# Recognizing the C-terminal end of a bacterial zinc-binding protein

The site on this bacterial zinc-binding protein posed a mixed chemical problem. Its chain ended in two isoleucines and a tyrosine, set among lysines and acidic residues, so a binder had to cover nonpolar surface while accommodating charges of both signs.

Target sequence: MENPENSSCLCGTSEYMVLACSGSCDLGRITDLVARRLRDNGVRKMNCLAVVGAGIEKSIENFKTKNILMLDGCPIDCGKQILDKAGFANYKYMRVTDLGLKKGQTPVTEDVVNLVYEKAEIIY

Starting minibinder, 87 residues in three helices: GSNKERKEILRERLYEKEEEIMKIARKVFRKLRKKGMNKLMEKVGDRYFKLEMPYLKVEEMSIEEIEELAKKFDEFEKFLREIQKKL

Predicted starting complex, target first:
Amino acid sequence: MENPENSSCLCGTSEYMVLACSGSCDLGRITDLVARRLRDNGVRKMNCLAVVGAGIEKSIENFKTKNILMLDGCPIDCGKQILDKAGFANYKYMRVTDLGLKKGQTPVTEDVVNLVYEKAEIIY
Amino acid sequence: GSNKERKEILRERLYEKEEEIMKIARKVFRKLRKKGMNKLMEKVGDRYFKLEMPYLKVEEMSIEEIEELAKKFDEFEKFLREIQKKL
């Protein structure tokens, strides 16, 4: 028999998810690489933002049960706007340009990816 | 003037404080994740997020705002170190 003290914890435990804009620019590539590193290190599960943008209702309902970190590359906030339009609330959000990185001027190097990853890892 | 110099000193101290706290926070997160303590990770992460987002705009802050944020970082560090003692 399962420990009765943990039954509410099982019901209240949220799965942790990361979504990335994964846009065509350097900063978009950085969000993609950071999200995959979060997945590879077991920090969060990675899913496709495009599923929400496409309006896939079953997936959107499932995603709304998760603790989400949304990573956008620039102030266009495409990912944030997609989530907001679909009715998401209480997700965590990081925009890579807020870290001082410039669109079109940021080499996608290990050092830069790691800098962004270290900030994202703690947003939990 | 001297207010400008004081502001620059306070910003530099806040940069150093944030850097030190980030090191502690990463160590704490690493251990919490290894132990599967998800609710505590959420609490730590939420407090970090609420400090880090304003911190990214520190160049726009008044002296009073910088001092208030520094105090909140001190409280967060104390919280992290209390968790660290129990790990």

All structures and binding outcomes were computed predictions, not laboratory measurements. Each trial made a change to the best design so far, called the reference, and was compared with it.

## Around the target's terminal residues

Trial 1 made G45->L in binder helix 2, where glycine grazed target I122 and Y124. This was likely a large setback. The binder could no longer be placed with confidence, suggesting that leucine had no room.

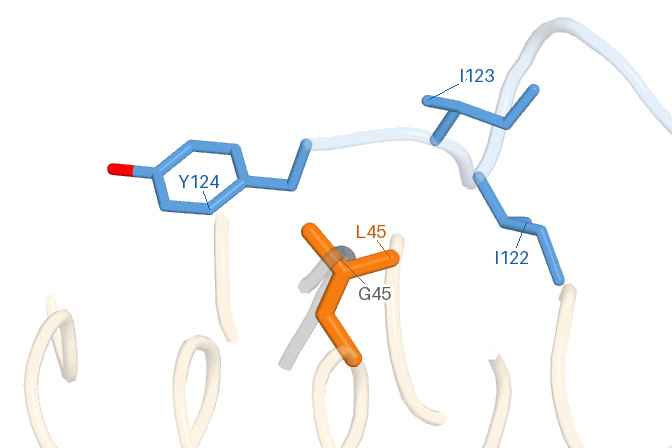
G45->L is shown beside target I122, I123 and Y124, with the old residue gray, the new one orange and the target's residues blue. Dashes in these pictures mark polar contacts in a single prediction; the text goes by what most predictions agree on, which may be fewer bonds.

Trial 2 made G45->E at the same spot beside target I122 and Y124. With glutamate present, the binder's hold was predicted to loosen greatly. Again no reliable arrangement emerged, so size probably mattered more than polarity.

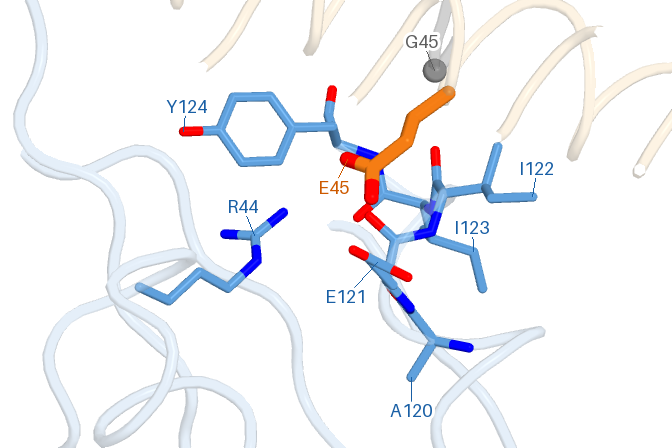
G45->E is laid onto the reference pose near target I122, I123 and Y124.

Trial 3 made F29->M in helix 1, replacing a ring that rested on target I122 and Y124. Per the model, this probably enhanced recognition greatly, and it was carried forward. Methionine kept both partners, while binder R33 gained hydrogen bonds to target Y124 and the E121 backbone. Binder M41 reached target Y16, although binder M22 left target I122. The flexible chain may have let neighboring residues settle better than the rigid ring had.

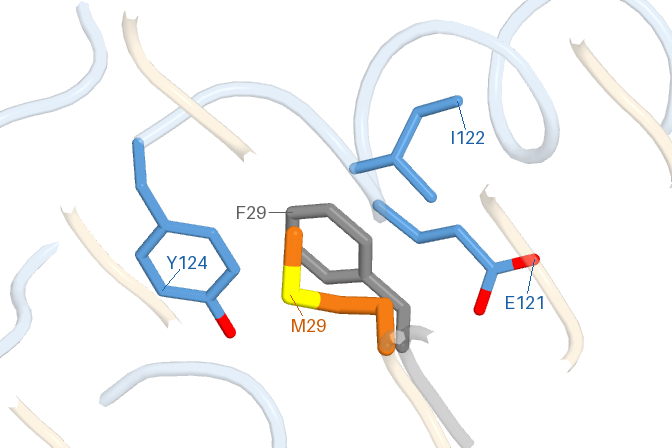
F29->M is shown with target E121, I122 and Y124.

## The flank around target K119

Trial 4 made E52->Y in helix 2, where glutamate formed a salt bridge with target K119. The change was likely a setback. Tyrosine lay against target L99 and I123, but that packing apparently did not repay the lost charge pair.

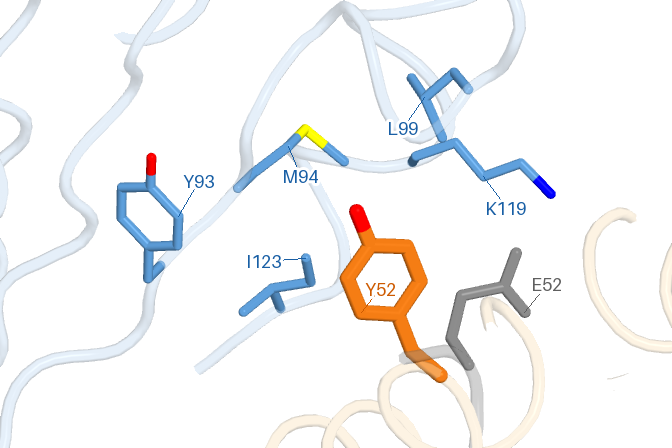
E52->Y is shown with target L99, K119 and I123.

Trial 5 made Y55->W at a helix 2 position with no persistent target contact. With tryptophan there, the hold was expected to loosen sharply. The larger ring only brushed target K119, and the contacts did not explain the loss.

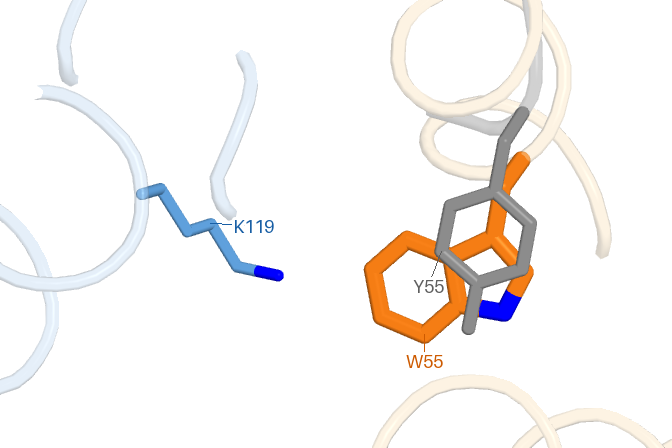
Y55->W is shown beside target K119.

Trial 6 made M22->V in helix 1, where methionine leaned on target K119. By the model's account, recognition probably improved, and this became the reference. Valine met target I122 instead, as did binder A25, while binder R26 settled against target E121. The gain may have come from this repacking along the helix.

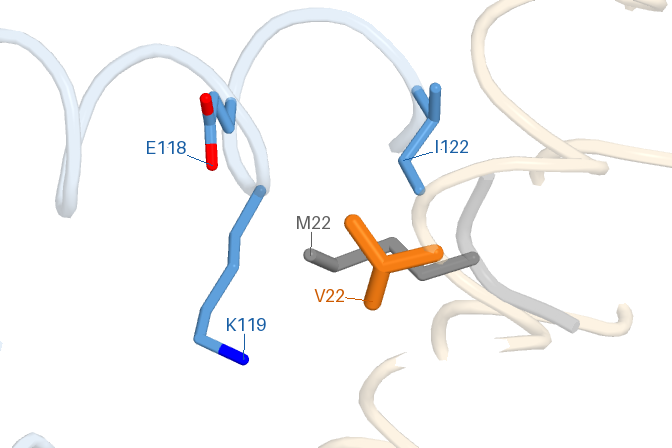
M22->V is shown with target E118, K119 and I122.

## Helix 2 beside target Y16 and Y124

Trial 7 made M41->Q, replacing a methionine that touched both target Y16 and Y124. It was likely a step backward. Glutamine packed against Y124 and hydrogen-bonded to it but gave up Y16, and a backbone hydrogen bond between binder G45 and target Y124 disappeared. An amide seemed less suited than methionine to spanning the two rings.

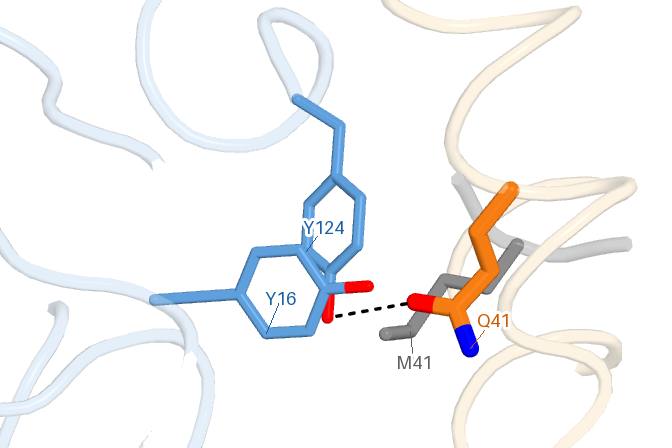
M41->Q is shown with target Y16 and Y124.

Trial 8 made G45->A, where the reference's glycine shared that backbone hydrogen bond with target Y124. With the methyl group added, the predicted hold weakened greatly. Alanine pressed on Y124 without the bond, and binder M41 and E42 lost their packing against target Y16. As with leucine and glutamate, the side chain probably obstructed the backbones' close approach.

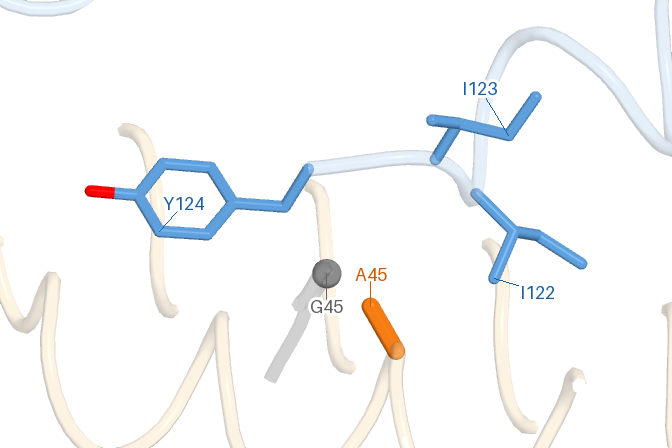
G45->A is shown with target I122, I123 and Y124.

Trial 9 made M41->N, again replacing the methionine against target Y16 and Y124. Per the model, this probably impaired recognition severely. Like glutamine, asparagine hydrogen-bonded to Y124 while the Y16 contact and binder G45's backbone bond were lost. Helix 1 also shed packing against target E121 and I122, so the shorter amide perhaps disturbed the fit more widely.

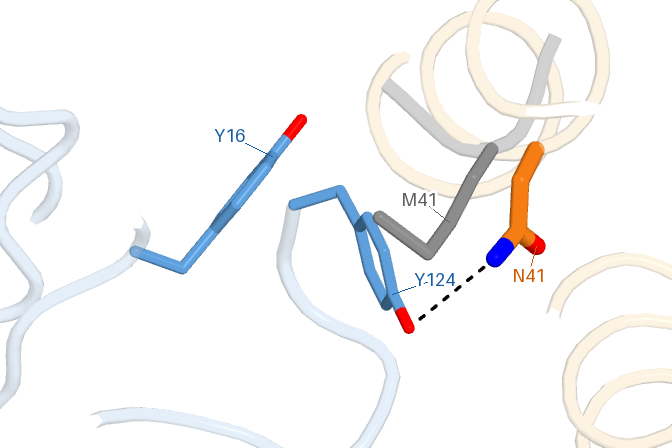
M41->N is shown with target Y16 and Y124.

## Along the target's strands

Trial 10 made F49->T in helix 2, removing a ring that lay on target K92 and I123. This was likely a setback. Threonine only skimmed I123, the binder shifted, and both its G45 backbone bond and its E52 salt bridge were lost. The ring's bulk had probably braced the helix.

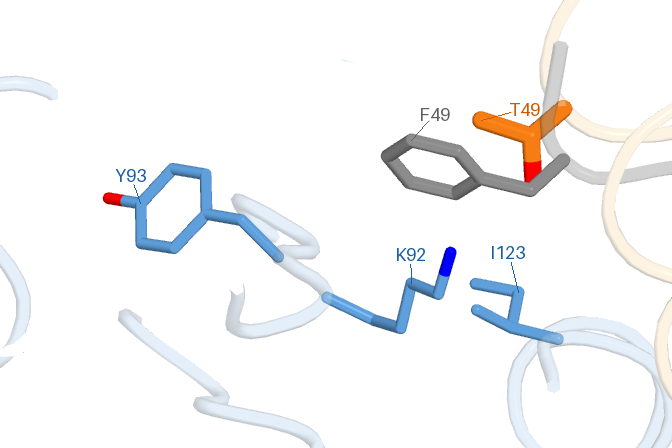
F49->T is shown with target K92, Y93 and I123.

Trial 11 made F49->Y, adding a hydroxyl to the same ring on target K92 and I123. With tyrosine present, the hold was predicted to tighten, and the change was kept. The ring retained both partners, reached target Y93 and hydrogen-bonded to its backbone. Tyrosine apparently preserved the brace while adding a polar anchor.

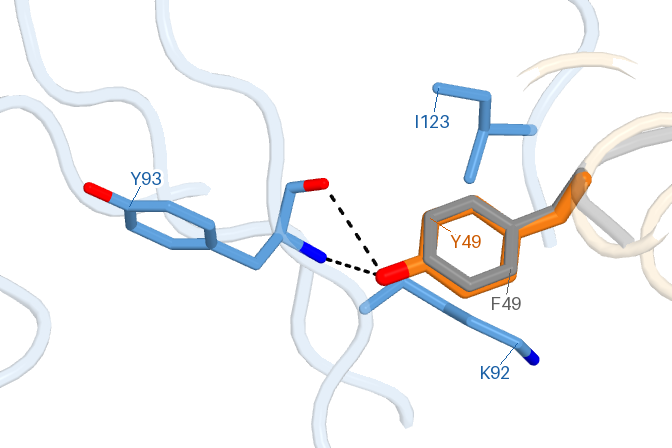
F49->Y is shown with target K92, Y93 and I123.

Trial 12 made E42->A in helix 2, where glutamate lay against target Y16 and hydrogen-bonded to it. In the model, recognition probably suffered greatly. No dependable placement was found, suggesting that the interaction with Y16 had helped fix this end of the helix.

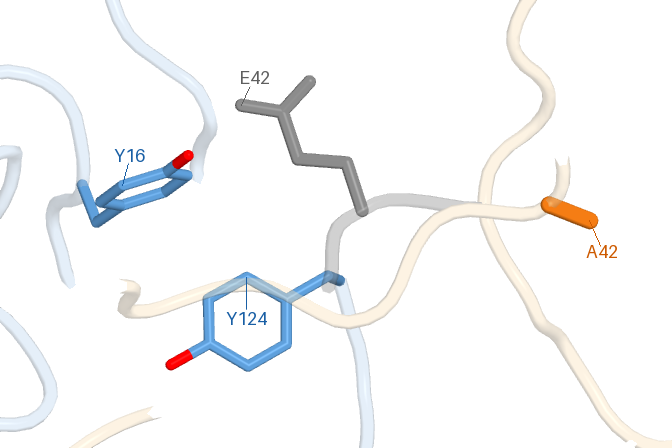
E42->A is laid onto the reference pose near target Y16 and Y124.

## The rim and the supporting helix

Trial 13 made E67->I in helix 3, where glutamate had no lasting target contact. It was likely a wash and was not kept. Isoleucine found no partner either, presumably because the position lay too far from the target.

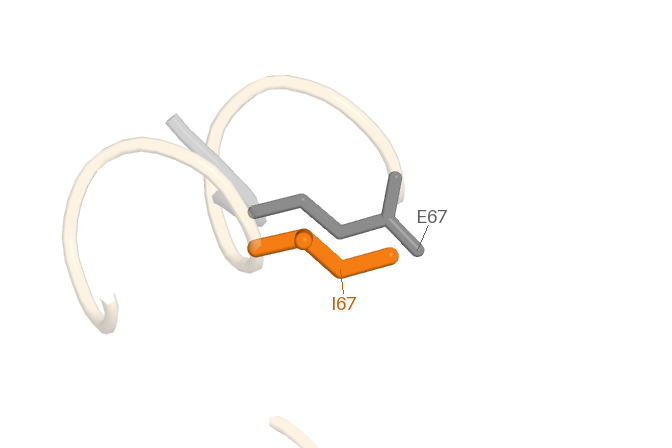
E67->I is shown with no target residue near enough to draw.

Trial 14 made L56->R in helix 2, where leucine rested on target D98 and L99. With arginine in place, the hold was expected to loosen. Arginine touched D98 without forming a salt bridge and lost L99. Nonpolar packing seemed more useful here than a positive charge, despite the nearby acid.

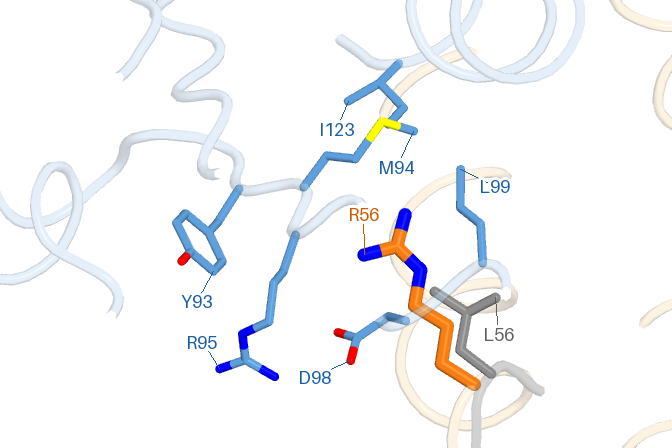
L56->R is shown with target R95, D98 and L99.

Trial 15 made V22->R, where valine by then only lightly touched target E118, K119 and I122. Per the model, recognition probably stayed about the same, and valine was retained. Arginine formed a salt bridge with E118 but approached the positive K119, so attraction and repulsion may have cancelled. Small size alone was therefore unlikely to explain valine's advantage over methionine.

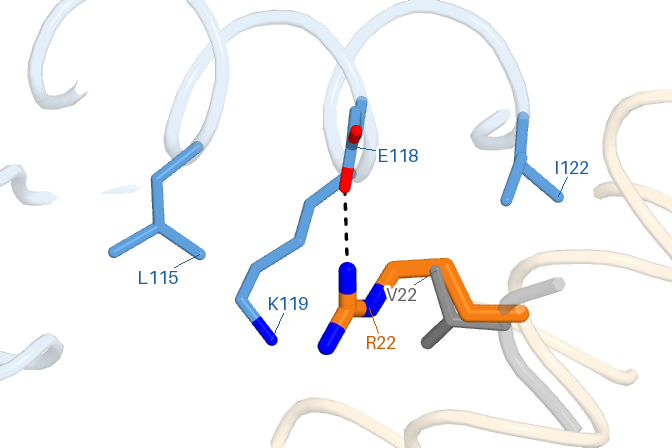
V22->R is shown with target E118, K119 and I122.

## The central face and the scaffold behind it

Trial 16 made Y48->H in helix 2, where tyrosine covered target I122 and I123. This was likely a major setback. Histidine kept only I122, and its smaller, more polar ring probably made a poor cover for the isoleucine pair.

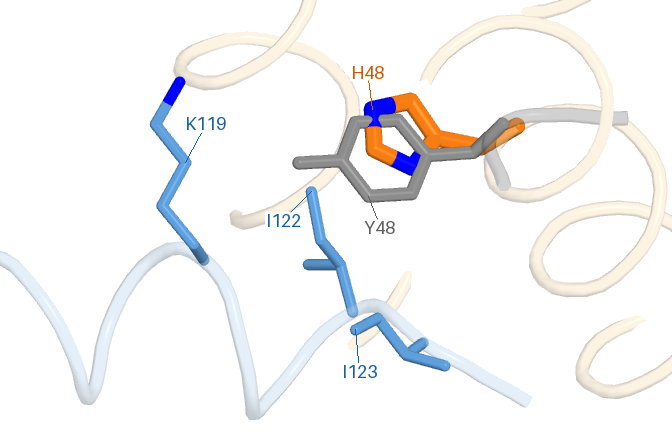
Y48->H is shown with target K119, I122 and I123.

Trial 17 made M41->Y at the methionine spanning target Y16 and Y124. With a ring there, the computed hold loosened greatly. No trustworthy binding arrangement remained. Together with the amide trials, this suggested a need for a side chain both nonpolar and pliable.

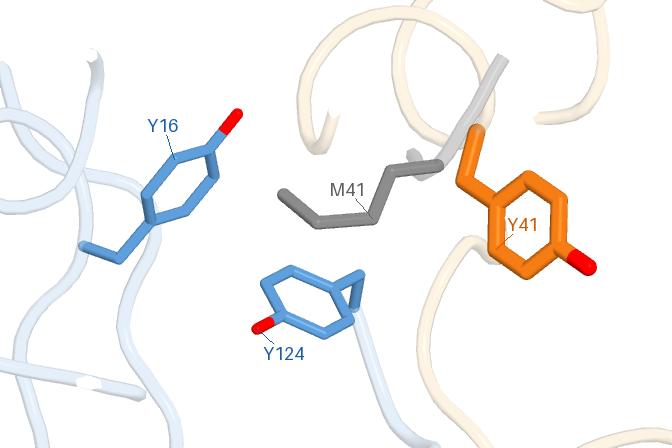
M41->Y is laid onto the reference pose near target Y16 and Y124.

Trial 18 made I63->P in helix 3, where isoleucine had no stable target partner. According to the model, this probably left recognition intact, and the reference stood. Proline also stayed clear of the target. Although it often breaks helices, it was perhaps tolerated because it sat near this helix's start.

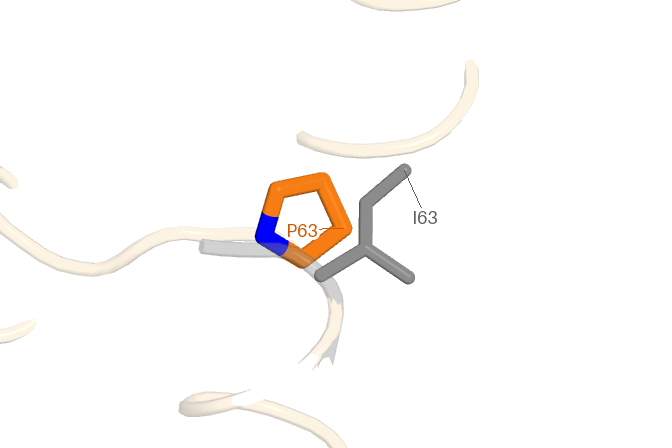
I63->P is shown with no target residue within drawing range.

## What the target asked of a binder

The best design carried M22->V + F29->M + F49->Y and was predicted to bind far better than the start, with a confidently modelled interface.

Final sequence: GSNKERKEILRERLYEKEEEIVKIARKVMRKLRKKGMNKLMEKVGDRYYKLEMPYLKVEEMSIEEIEELAKKFDEFEKFLREIQKKL

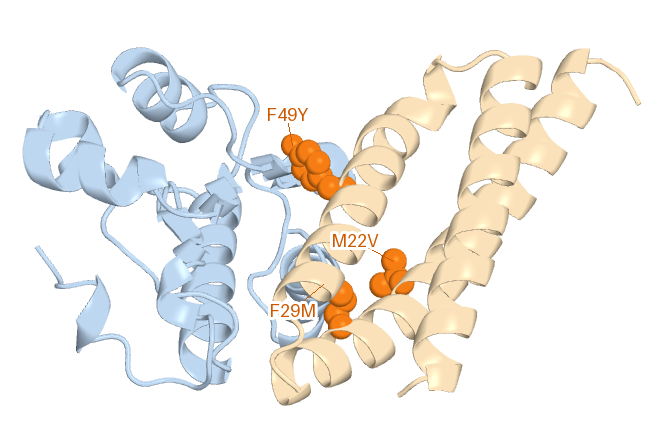
The final complex is shown with the target pale blue, the binder pale orange and the side chains changed from the start as orange spheres.

The predictions favored a close fit around target I122, I123 and Y124. On the binder, that meant glycine at 45, flexible methionines at 29 and 41, and tyrosines at 48 and 49, the latter bonding to the target's Y93 backbone. Around this center, they favored binder E42 for target Y16, binder E52 for target K119, and binder L56 for target D98 and L99. Binder position 22 accepted valine or arginine, and positions 63 and 67 tolerated the changes tried.

The predictions argued against adding a side chain at binder position 45, placing an amide or tyrosine at 41, shrinking the rings at 48 or 49, or enlarging the ring at 55. They also disfavored giving up the glutamates at 42 and 52 or putting arginine at 56. A new hydrogen bond was favored when it added to existing packing, as at 49, and disfavored when it came at that packing's expense, as at 41.